Antibody Fv designs against acetone carboxylase from Actinomycetota

Target sequence: MSSSNELEAKCSRAGCGTSATQLLIWANPRIHVNGRTKTWLACDEHLEFLRNYLQDRSFLLEVRQNK

Starting Fv, numbered sequentially along its heavy (H:) and light (L:) chains: VH: EVQLVESGGDLVKPGGSLKLSCAASGFTFSSYTMSWVRQTPDKRLEWVATIYKGNGFAYYPDTVKGRFTISRDNAKNTLYLQMSSLKSEDTAMYYCTRKGYDGGGYIGSMAYWGQGTSVTVSS VL: NIMMTQSPSSLAVSAGEKVTMNCKSSQSLFFSDFNENFLAWYQQKPGQSPKLLIYWASTRYSGVPDRFTGSGSGTDFTLTISSVQTEDLAVYYCHQNLYPDSLTFGGGTKLEIK

Folding the sequences together gives this model.
Amino acid sequence: MSSSNELEAKCSRAGCGTSATQLLIWANPRIHVNGRTKTWLACDEHLEFLRNYLQDRSFLLEVRQNK
Amino acid sequence: EVQLVESGGDLVKPGGSLKLSCAASGFTFSSYTMSWVRQTPDKRLEWVATIYKGNGFAYYPDTVKGRFTISRDNAKNTLYLQMSSLKSEDTAMYYCTRKGYDGGGYIGSMAYWGQGTSVTVSS
Amino acid sequence: NIMMTQSPSSLAVSAGEKVTMNCKSSQSLFFSDFNENFLAWYQQKPGQSPKLLIYWASTRYSGVPDRFTGSGSGTDFTLTISSVQTEDLAVYYCHQNLYPDSLTFGGGTKLEIK
Repeated sequence: MSSSNELEAKCSRAGCGTSATQLLIWANPRIHVNGRTKTWLACDEHLEFLRNYLQDRSFLLEVRQNK
Repeated sequence: EVQLVESGGDLVKPGGSLKLSCAASGFTFSSYTMSWVRQTPDKRLEWVATIYKGNGFAYYPDTVKGRFTISRDNAKNTLYLQMSSLKSEDTAMYYCTRKGYDGGGYIGSMAYWGQGTSVTVSS
Repeated sequence: NIMMTQSPSSLAVSAGEKVTMNCKSSQSLFFSDFNENFLAWYQQKPGQSPKLLIYWASTRYSGVPDRFTGSGSGTDFTLTISSVQTEDLAVYYCHQNLYPDSLTFGGGTKLEIK
């Protein structure tokens, strides 16, 4: 379970292959109903880029370390 | 009511520097992402800089990157644009803008614009 | 950079007529994760700063009259004014904000009233 997560844990920014260090938990309330969420993965370089992208729509719920 | 008032525009020579200010009122300044947008004499609109709420992370197009610095002072409700190495192409009306809030959330679009401050770069 | 091309560059109509103007982007502005087009329309009346009319391609900003309608998706977008009023004399700009580090405007469509 955790080992497959570690093998696939790459930054969500298009074209980035760097290992992700943080998770961005988000939801679009018009699409993600009943408490459903989505997760983006961020490397240190792209964390603020991805955070700002979600914040522009008030979609960001939580930022969490990638365990 | 939201108000954005720019100041500091002037006539400067190429290579010079100028600092623009934008006094904000009518909203919780620290809760909003702010930008500068300029309008050149041919009426084209160009995005110049954005500073995000919270961590203050800033973005610039390549045309001004390294020459312009956006900053904010949340205690003074003031947005700034420090311009250096000015070129004739920087001649424009400079607008202070704030991202919008509509339907219970941030919308990503610049919904409030000041009146602008005029910058002319000429020999 | 995402280039934004507007057409026509100018037009003149009589009050009460329907007006359509177009905006084309060099790449798609639709982001499927958000189910959203990152396209806005601005109006700039003579001597004034730009005002937001439409965001997310088709959502009217608060206080905008319902004669203004935005439509389209992907790369092709349209602003329609169903019955032009004399106060609609302005330049209209489309704008994309798909990424926080790259924001661009179209060159504008100038609307005149005969």

All structures and binding changes here are computed predictions rather than measurements.

Design 1 changes Y to H at position H:52 and F to R at position L:31. In CDR-H2, H:Y52 lies against the target's N52 and hydrogen bonds to D56 (target residues carry no prefix), while L:F31 in CDR-L1 rests on W40 and Y53. Predicted binding trails that of the running best, here the starting Fv. No reliable pose emerges, but a charged arginine may suit those aromatic neighbours poorly.

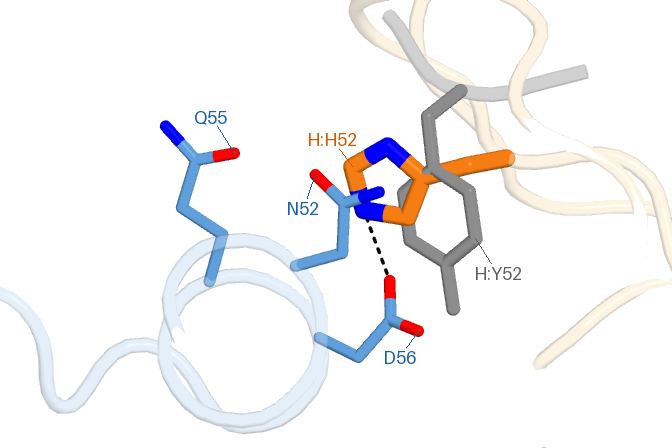
Y to H at position H:52, with the old side chain gray, the new one orange and target N52, Q55 and D56 blue. In every panel, a dashed line is a polar contact in that particular model; the text follows the consensus of the predictions, so the two can differ.

Design 2 changes Y to N at position L:99 and D to Y at position L:101, both in CDR-L3. L:Y99 touches F49 and Y53, and L:D101 touches F49 and forms a salt bridge with R13. The predicted consequence for complex formation is a gain, and both substitutions carry forward into the running best. L:N99 makes no lasting contact, L:Y101 sits against F49, and L:E36 stops packing against R57. An aromatic ring may suit F49 better than a carboxylate does, though the lost contacts leave the gain only partly explained.

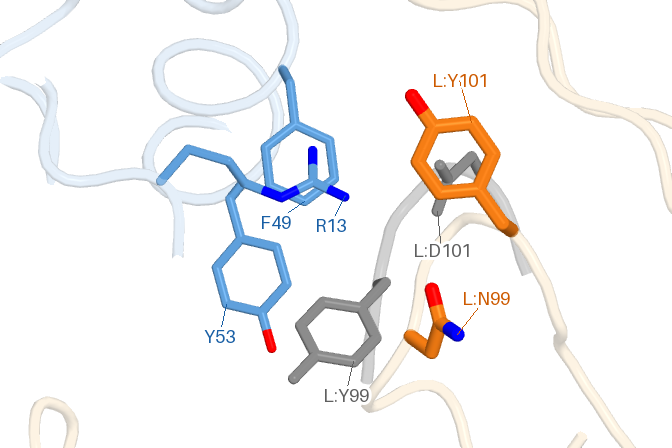
Y to N at position L:99 and D to Y at position L:101, with R13, F49 and Y53.

Design 3 changes Y to F at position H:59 and P to L at position L:100. H:Y59 in CDR-H2 contacts F49 and hydrogen bonds to N52, and L:P100 in CDR-L3 rests on F49 and Y53. The computed verdict is strongly destabilizing for binding. The pose is uncertain. Phenylalanine lacks the hydroxyl to bond with N52, but either substitution could be responsible.

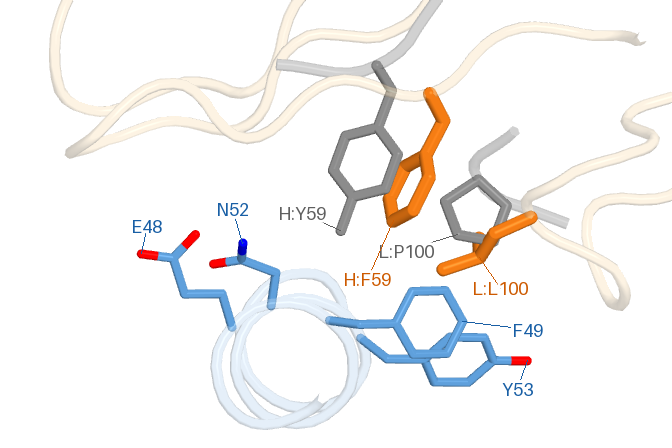
Y to F at position H:59 and P to L at position L:100, with E48, F49, N52 and Y53.

Design 4 changes Y to E at position H:59, the partner of F49 and N52, and N to H at position L:97, which grazes R57 from CDR-L3. The binder is predicted to be far looser than the running best and has no dependable pose. Glutamate gives up the ring and may bring negative charge too near E48.

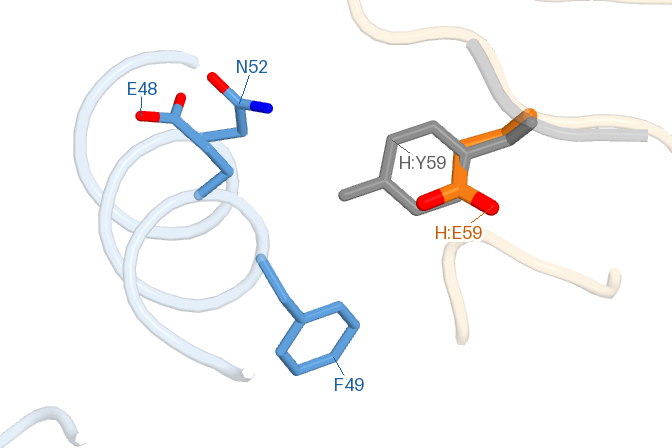
Y to E at position H:59, with E48, F49 and N52.

Design 5 changes Y to S at position H:52, beside N52 and D56, and K to F at position H:53, which brushes Q55. Modelled in complex with the target, it is seemingly a weaker binder. H:S52 hydrogen bonds to N52, H:F53 lies along R51, N52 and Q55, and H:T33 and H:Y106 pick up D56. However, H:K99 loses its salt bridge to D56 and H:N55 its hydrogen bond to E48, which may outweigh the additions.

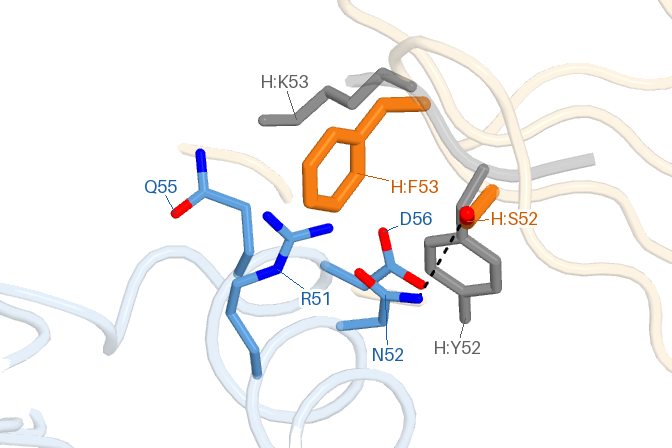
Y to S at position H:52 and K to F at position H:53, with R51, N52, Q55 and D56.

Design 6 changes Y to W at position H:52, which bonds to D56, and E to D at position L:36, a CDR-L1 residue salt-bridged to R30. Against the running best, it loses on predicted affinity. L:D36 pairs with both R30 and R57, and L:W56 gains contact with R57. H:W52 still covers N52 and D56 but makes no hydrogen bond, suggesting that aromatic bulk cannot replace the hydroxyl.

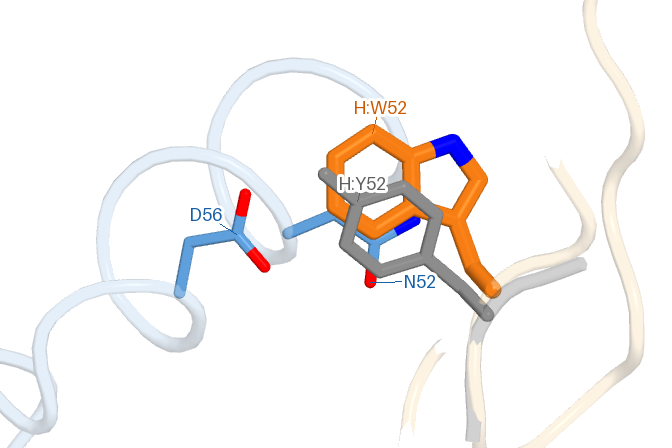
Y to W at position H:52, with N52 and D56.

Design 7 changes Y to T at position H:59, next to F49 and N52, and G to L at position H:105, a CDR-H3 residue skimming S58. Predicted binding falls short of the running best. H:L105 reaches P29 and S58, but H:T59 seems too short to hold the target. Some contacts form elsewhere, while the bond from H:Y52 to D56 and the packing of L:F31 on Y53 disappear, probably adding to the cost.

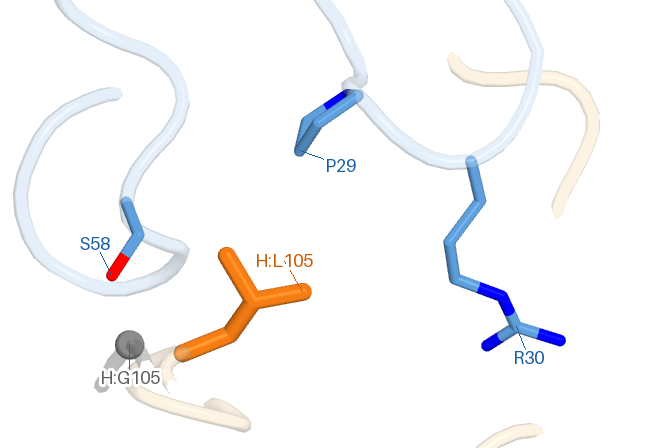
G to L at position H:105, with P29, R30 and S58.

Design 8 changes K to R at position H:99 and F to L at position L:34. H:K99 in CDR-H3 forms a salt bridge with D56. L:F34 in CDR-L1 nestles among W26, W40, Y53, L54, R57 and F59, with its backbone bonded to N28. The predicted consequence is a large loss in binding, with no settled pose. Arginine keeps the charge, whereas leucine may underfill this largely aromatic pocket.

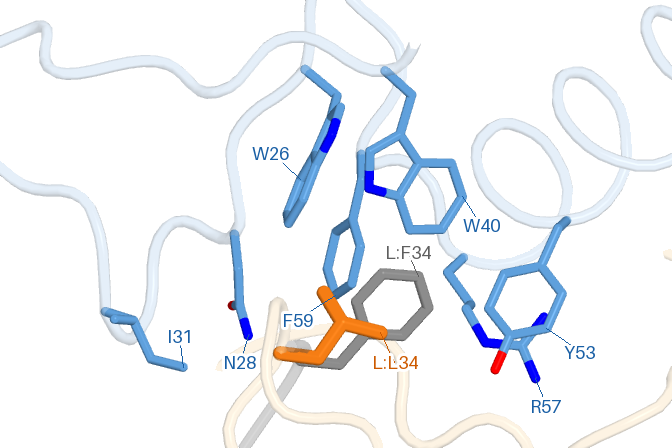
F to L at position L:34, with W26, N28, I31, W40, Y53, R57 and F59.

Design 9 changes G to S at position H:105, at the edge of S58, and F to L at position L:34, in the aromatic pocket. The computed verdict is heavily destabilizing for binding, and the pose is unresolved. The leucine shared with design 8 is the likelier cause, although it is never tested alone.

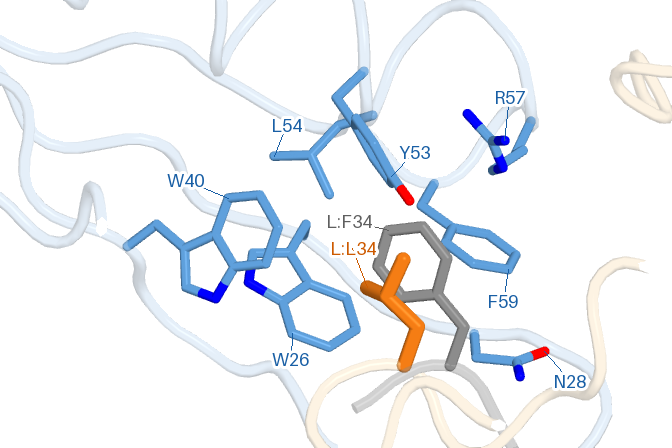
F to L at position L:34, with W26, N28, W40, Y53, L54, R57 and F59.

Design 10 changes G to D at position H:108 and W to R at position L:56. H:G108 in CDR-H3 bonds backbone to backbone with D56, and L:W56 in CDR-L2 lies against R30. The binder is predicted to be looser than the running best. H:D108 gains a salt bridge to R57, but the backbone bond goes, as does the packing of H:K99 on D56. L:R56 still touches R30, and the like charges probably repel.

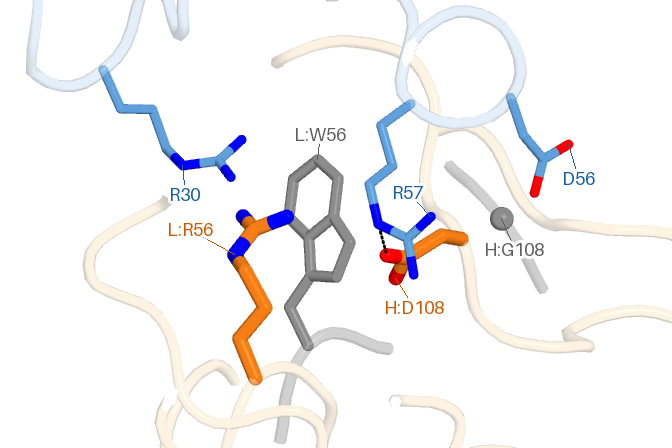
G to D at position H:108 and W to R at position L:56, with R30, D56 and R57.

Design 11 changes F to Y at position L:34, in the pocket, and L to V at position L:98, whose CDR-L3 backbone bonds to Y53. As modelled, it is seemingly a much weaker binder, without a trustworthy pose. The pocket may have no room for a hydroxyl, or the branched valine may disturb its loop.

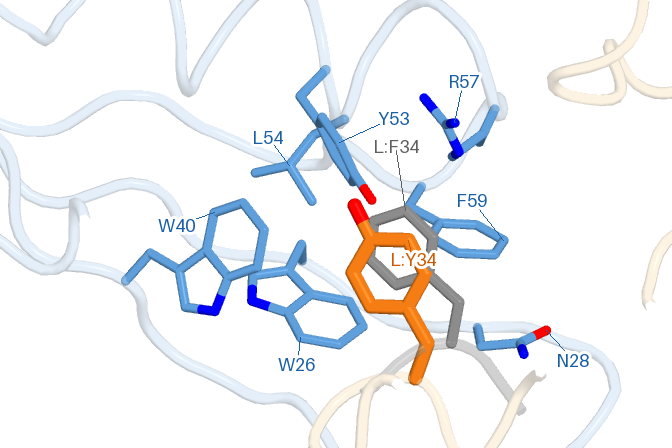
F to Y at position L:34, with W26, N28, W40, Y53, L54, R57 and F59.

Design 12 changes Y to K at position H:52, by N52 and D56, and F to H at position L:38, which contacts Y53 and R57 from CDR-L1. Against the running best, it loses badly on predicted affinity. No clear pose results. Lysine could in principle pair with D56, but both substitutions likely sacrifice useful hydrophobic surface.

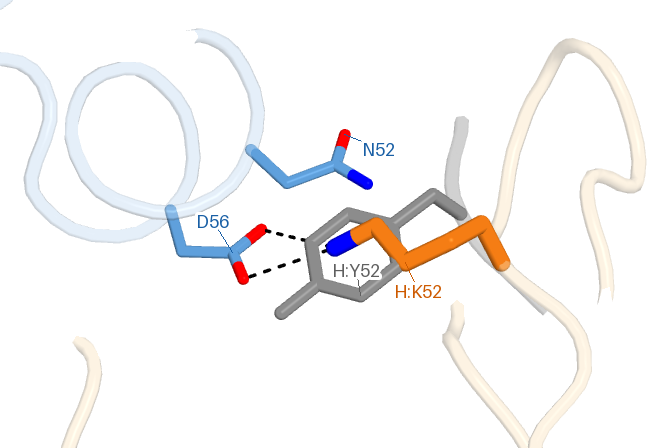
Y to K at position H:52, with N52 and D56.

Design 13 changes Y to T at position H:52, the partner of N52 and D56, and Y to L at position H:106, which touches S58 from CDR-H3 and bonds to it through the backbone. Predicted binding lags far behind the running best. The pose is unreliable, so the cause is unclear, though both sites lose a ring.

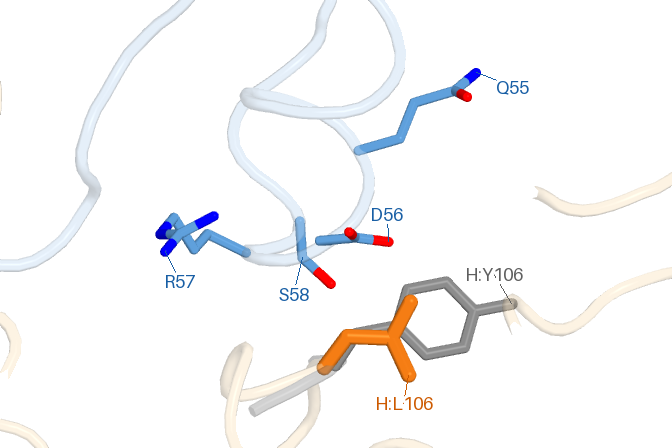
Y to L at position H:106, with Q55, D56, R57 and S58.

Design 14 changes Y to F at position H:52, which bonds to D56, and F to Y at position L:34, in the pocket. The predicted consequence is a steep loss in binding, with no credible pose. Removing a hydroxyl from a polar site and adding one to a hydrophobic site could each be costly.

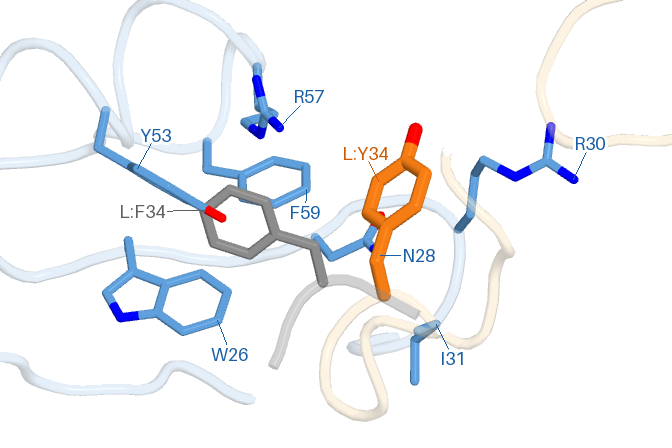
F to Y at position L:34, with W26, N28, R30, I31, Y53, R57 and F59.

Design 15 changes Y to H at position H:59, which bonds to N52, and K to H at position H:99, which pairs with D56. The computed verdict is severely destabilizing for binding, and the pose is indeterminate. Histidine is shorter than either residue and mostly uncharged, so it may sustain neither interaction.

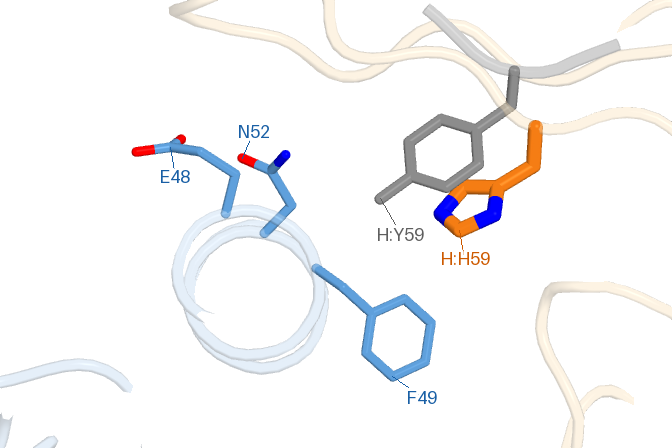
Y to H at position H:59, with E48, F49 and N52.

Design 16 changes Y to P at position H:59, beside F49 and N52, and F to P at position L:34, in the pocket. The binder is predicted to be much looser than the running best and finds no convincing pose. Proline removes both aromatic rings and may distort the backbone.

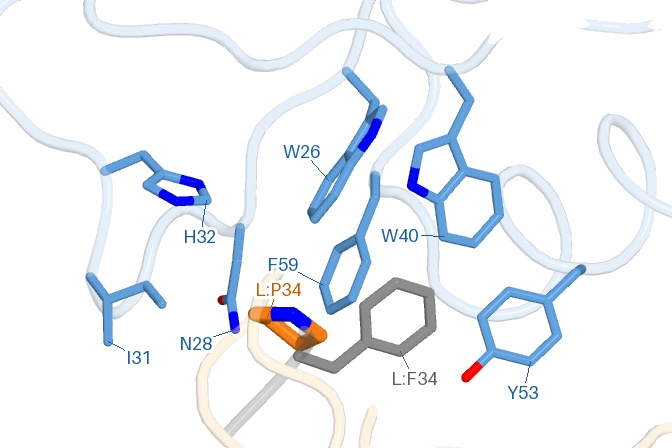
F to P at position L:34, with W26, N28, I31, H32, W40, Y53 and F59.

Design 17 changes Y to F at position H:106, next to S58, and P to L at position L:100, on F49 and Y53. Modelled with the target, it is seemingly a far stronger binder and becomes the running best. H:F106 keeps the backbone bond to S58 and now leans on R57, while L:L100 adds N52 to its contacts. Closer packing may explain the gain, though neither substitution is isolated. The same leucine appears in design 3, which points to H:F59, or that pairing, as the problem there.

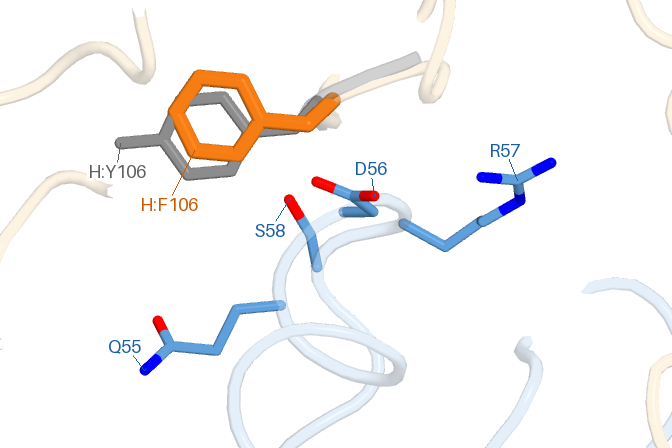
Y to F at position H:106, with Q55, D56, R57 and S58.

Design 18 changes Y to W at position H:52, which bonds to D56, and Y to R at position L:101, which rests on F49. Against the running best, it loses heavily on predicted affinity. H:W52 again packs without the hydrogen bond, and L:L100 slips off N52. L:R101 leaves F49 and sits near R13, where repulsion is likely.

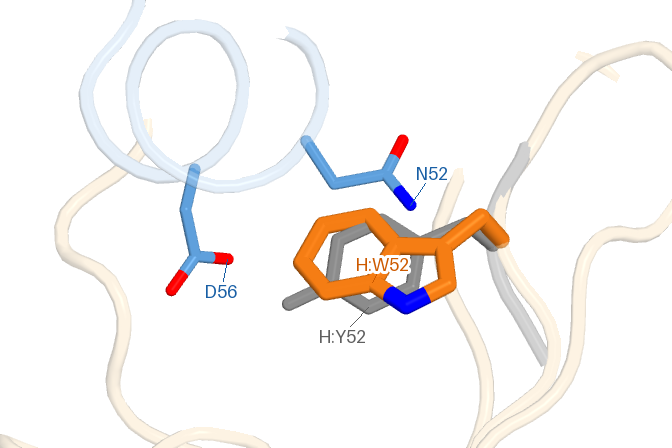
Y to W at position H:52, with N52 and D56.

The best overall is design 17, carrying L:N99, L:L100, L:Y101 and H:F106. It is predicted to bind far better than the starting Fv, with moderate confidence in the interface.

Its sequence: VH: EVQLVESGGDLVKPGGSLKLSCAASGFTFSSYTMSWVRQTPDKRLEWVATIYKGNGFAYYPDTVKGRFTISRDNAKNTLYLQMSSLKSEDTAMYYCTRKGYDGGGFIGSMAYWGQGTSVTVSS VL: NIMMTQSPSSLAVSAGEKVTMNCKSSQSLFFSDFNENFLAWYQQKPGQSPKLLIYWASTRYSGVPDRFTGSGSGTDFTLTISSVQTEDLAVYYCHQNLNLYSLTFGGGTKLEIK

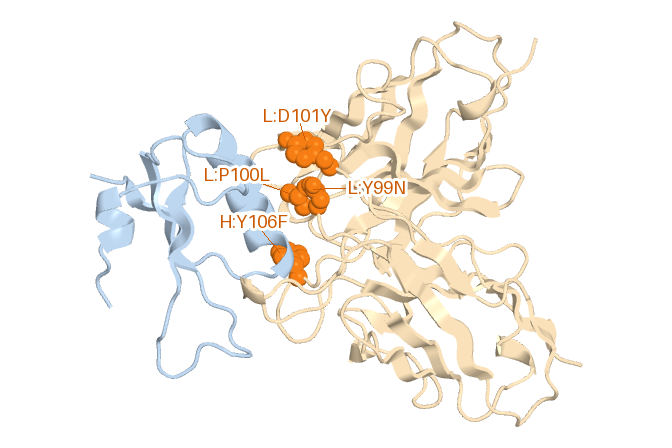
The whole final complex, with the target pale blue, the binder pale orange and side chains that differ from the start as orange spheres.

Although all substitutions come in pairs, the predictions consistently favor phenylalanine at L:34 for the pocket around W26, W40, Y53 and F59, flanked by L:F31 and L:F38. On the target's helix they favor tyrosines at H:52 and H:59 to hydrogen bond with D56 and N52, with H:K99 and the backbone of H:G108 also holding D56. They favor leucine at L:100 and tyrosine at L:101 over F49, phenylalanine at H:106 against R57, and an acidic L:36 between R30 and R57. The things to avoid are positive charge facing R13 or R30, any change of shape at L:34, and trading the hydrogen bonds and salt bridge at N52 and D56 for contacts at the rim.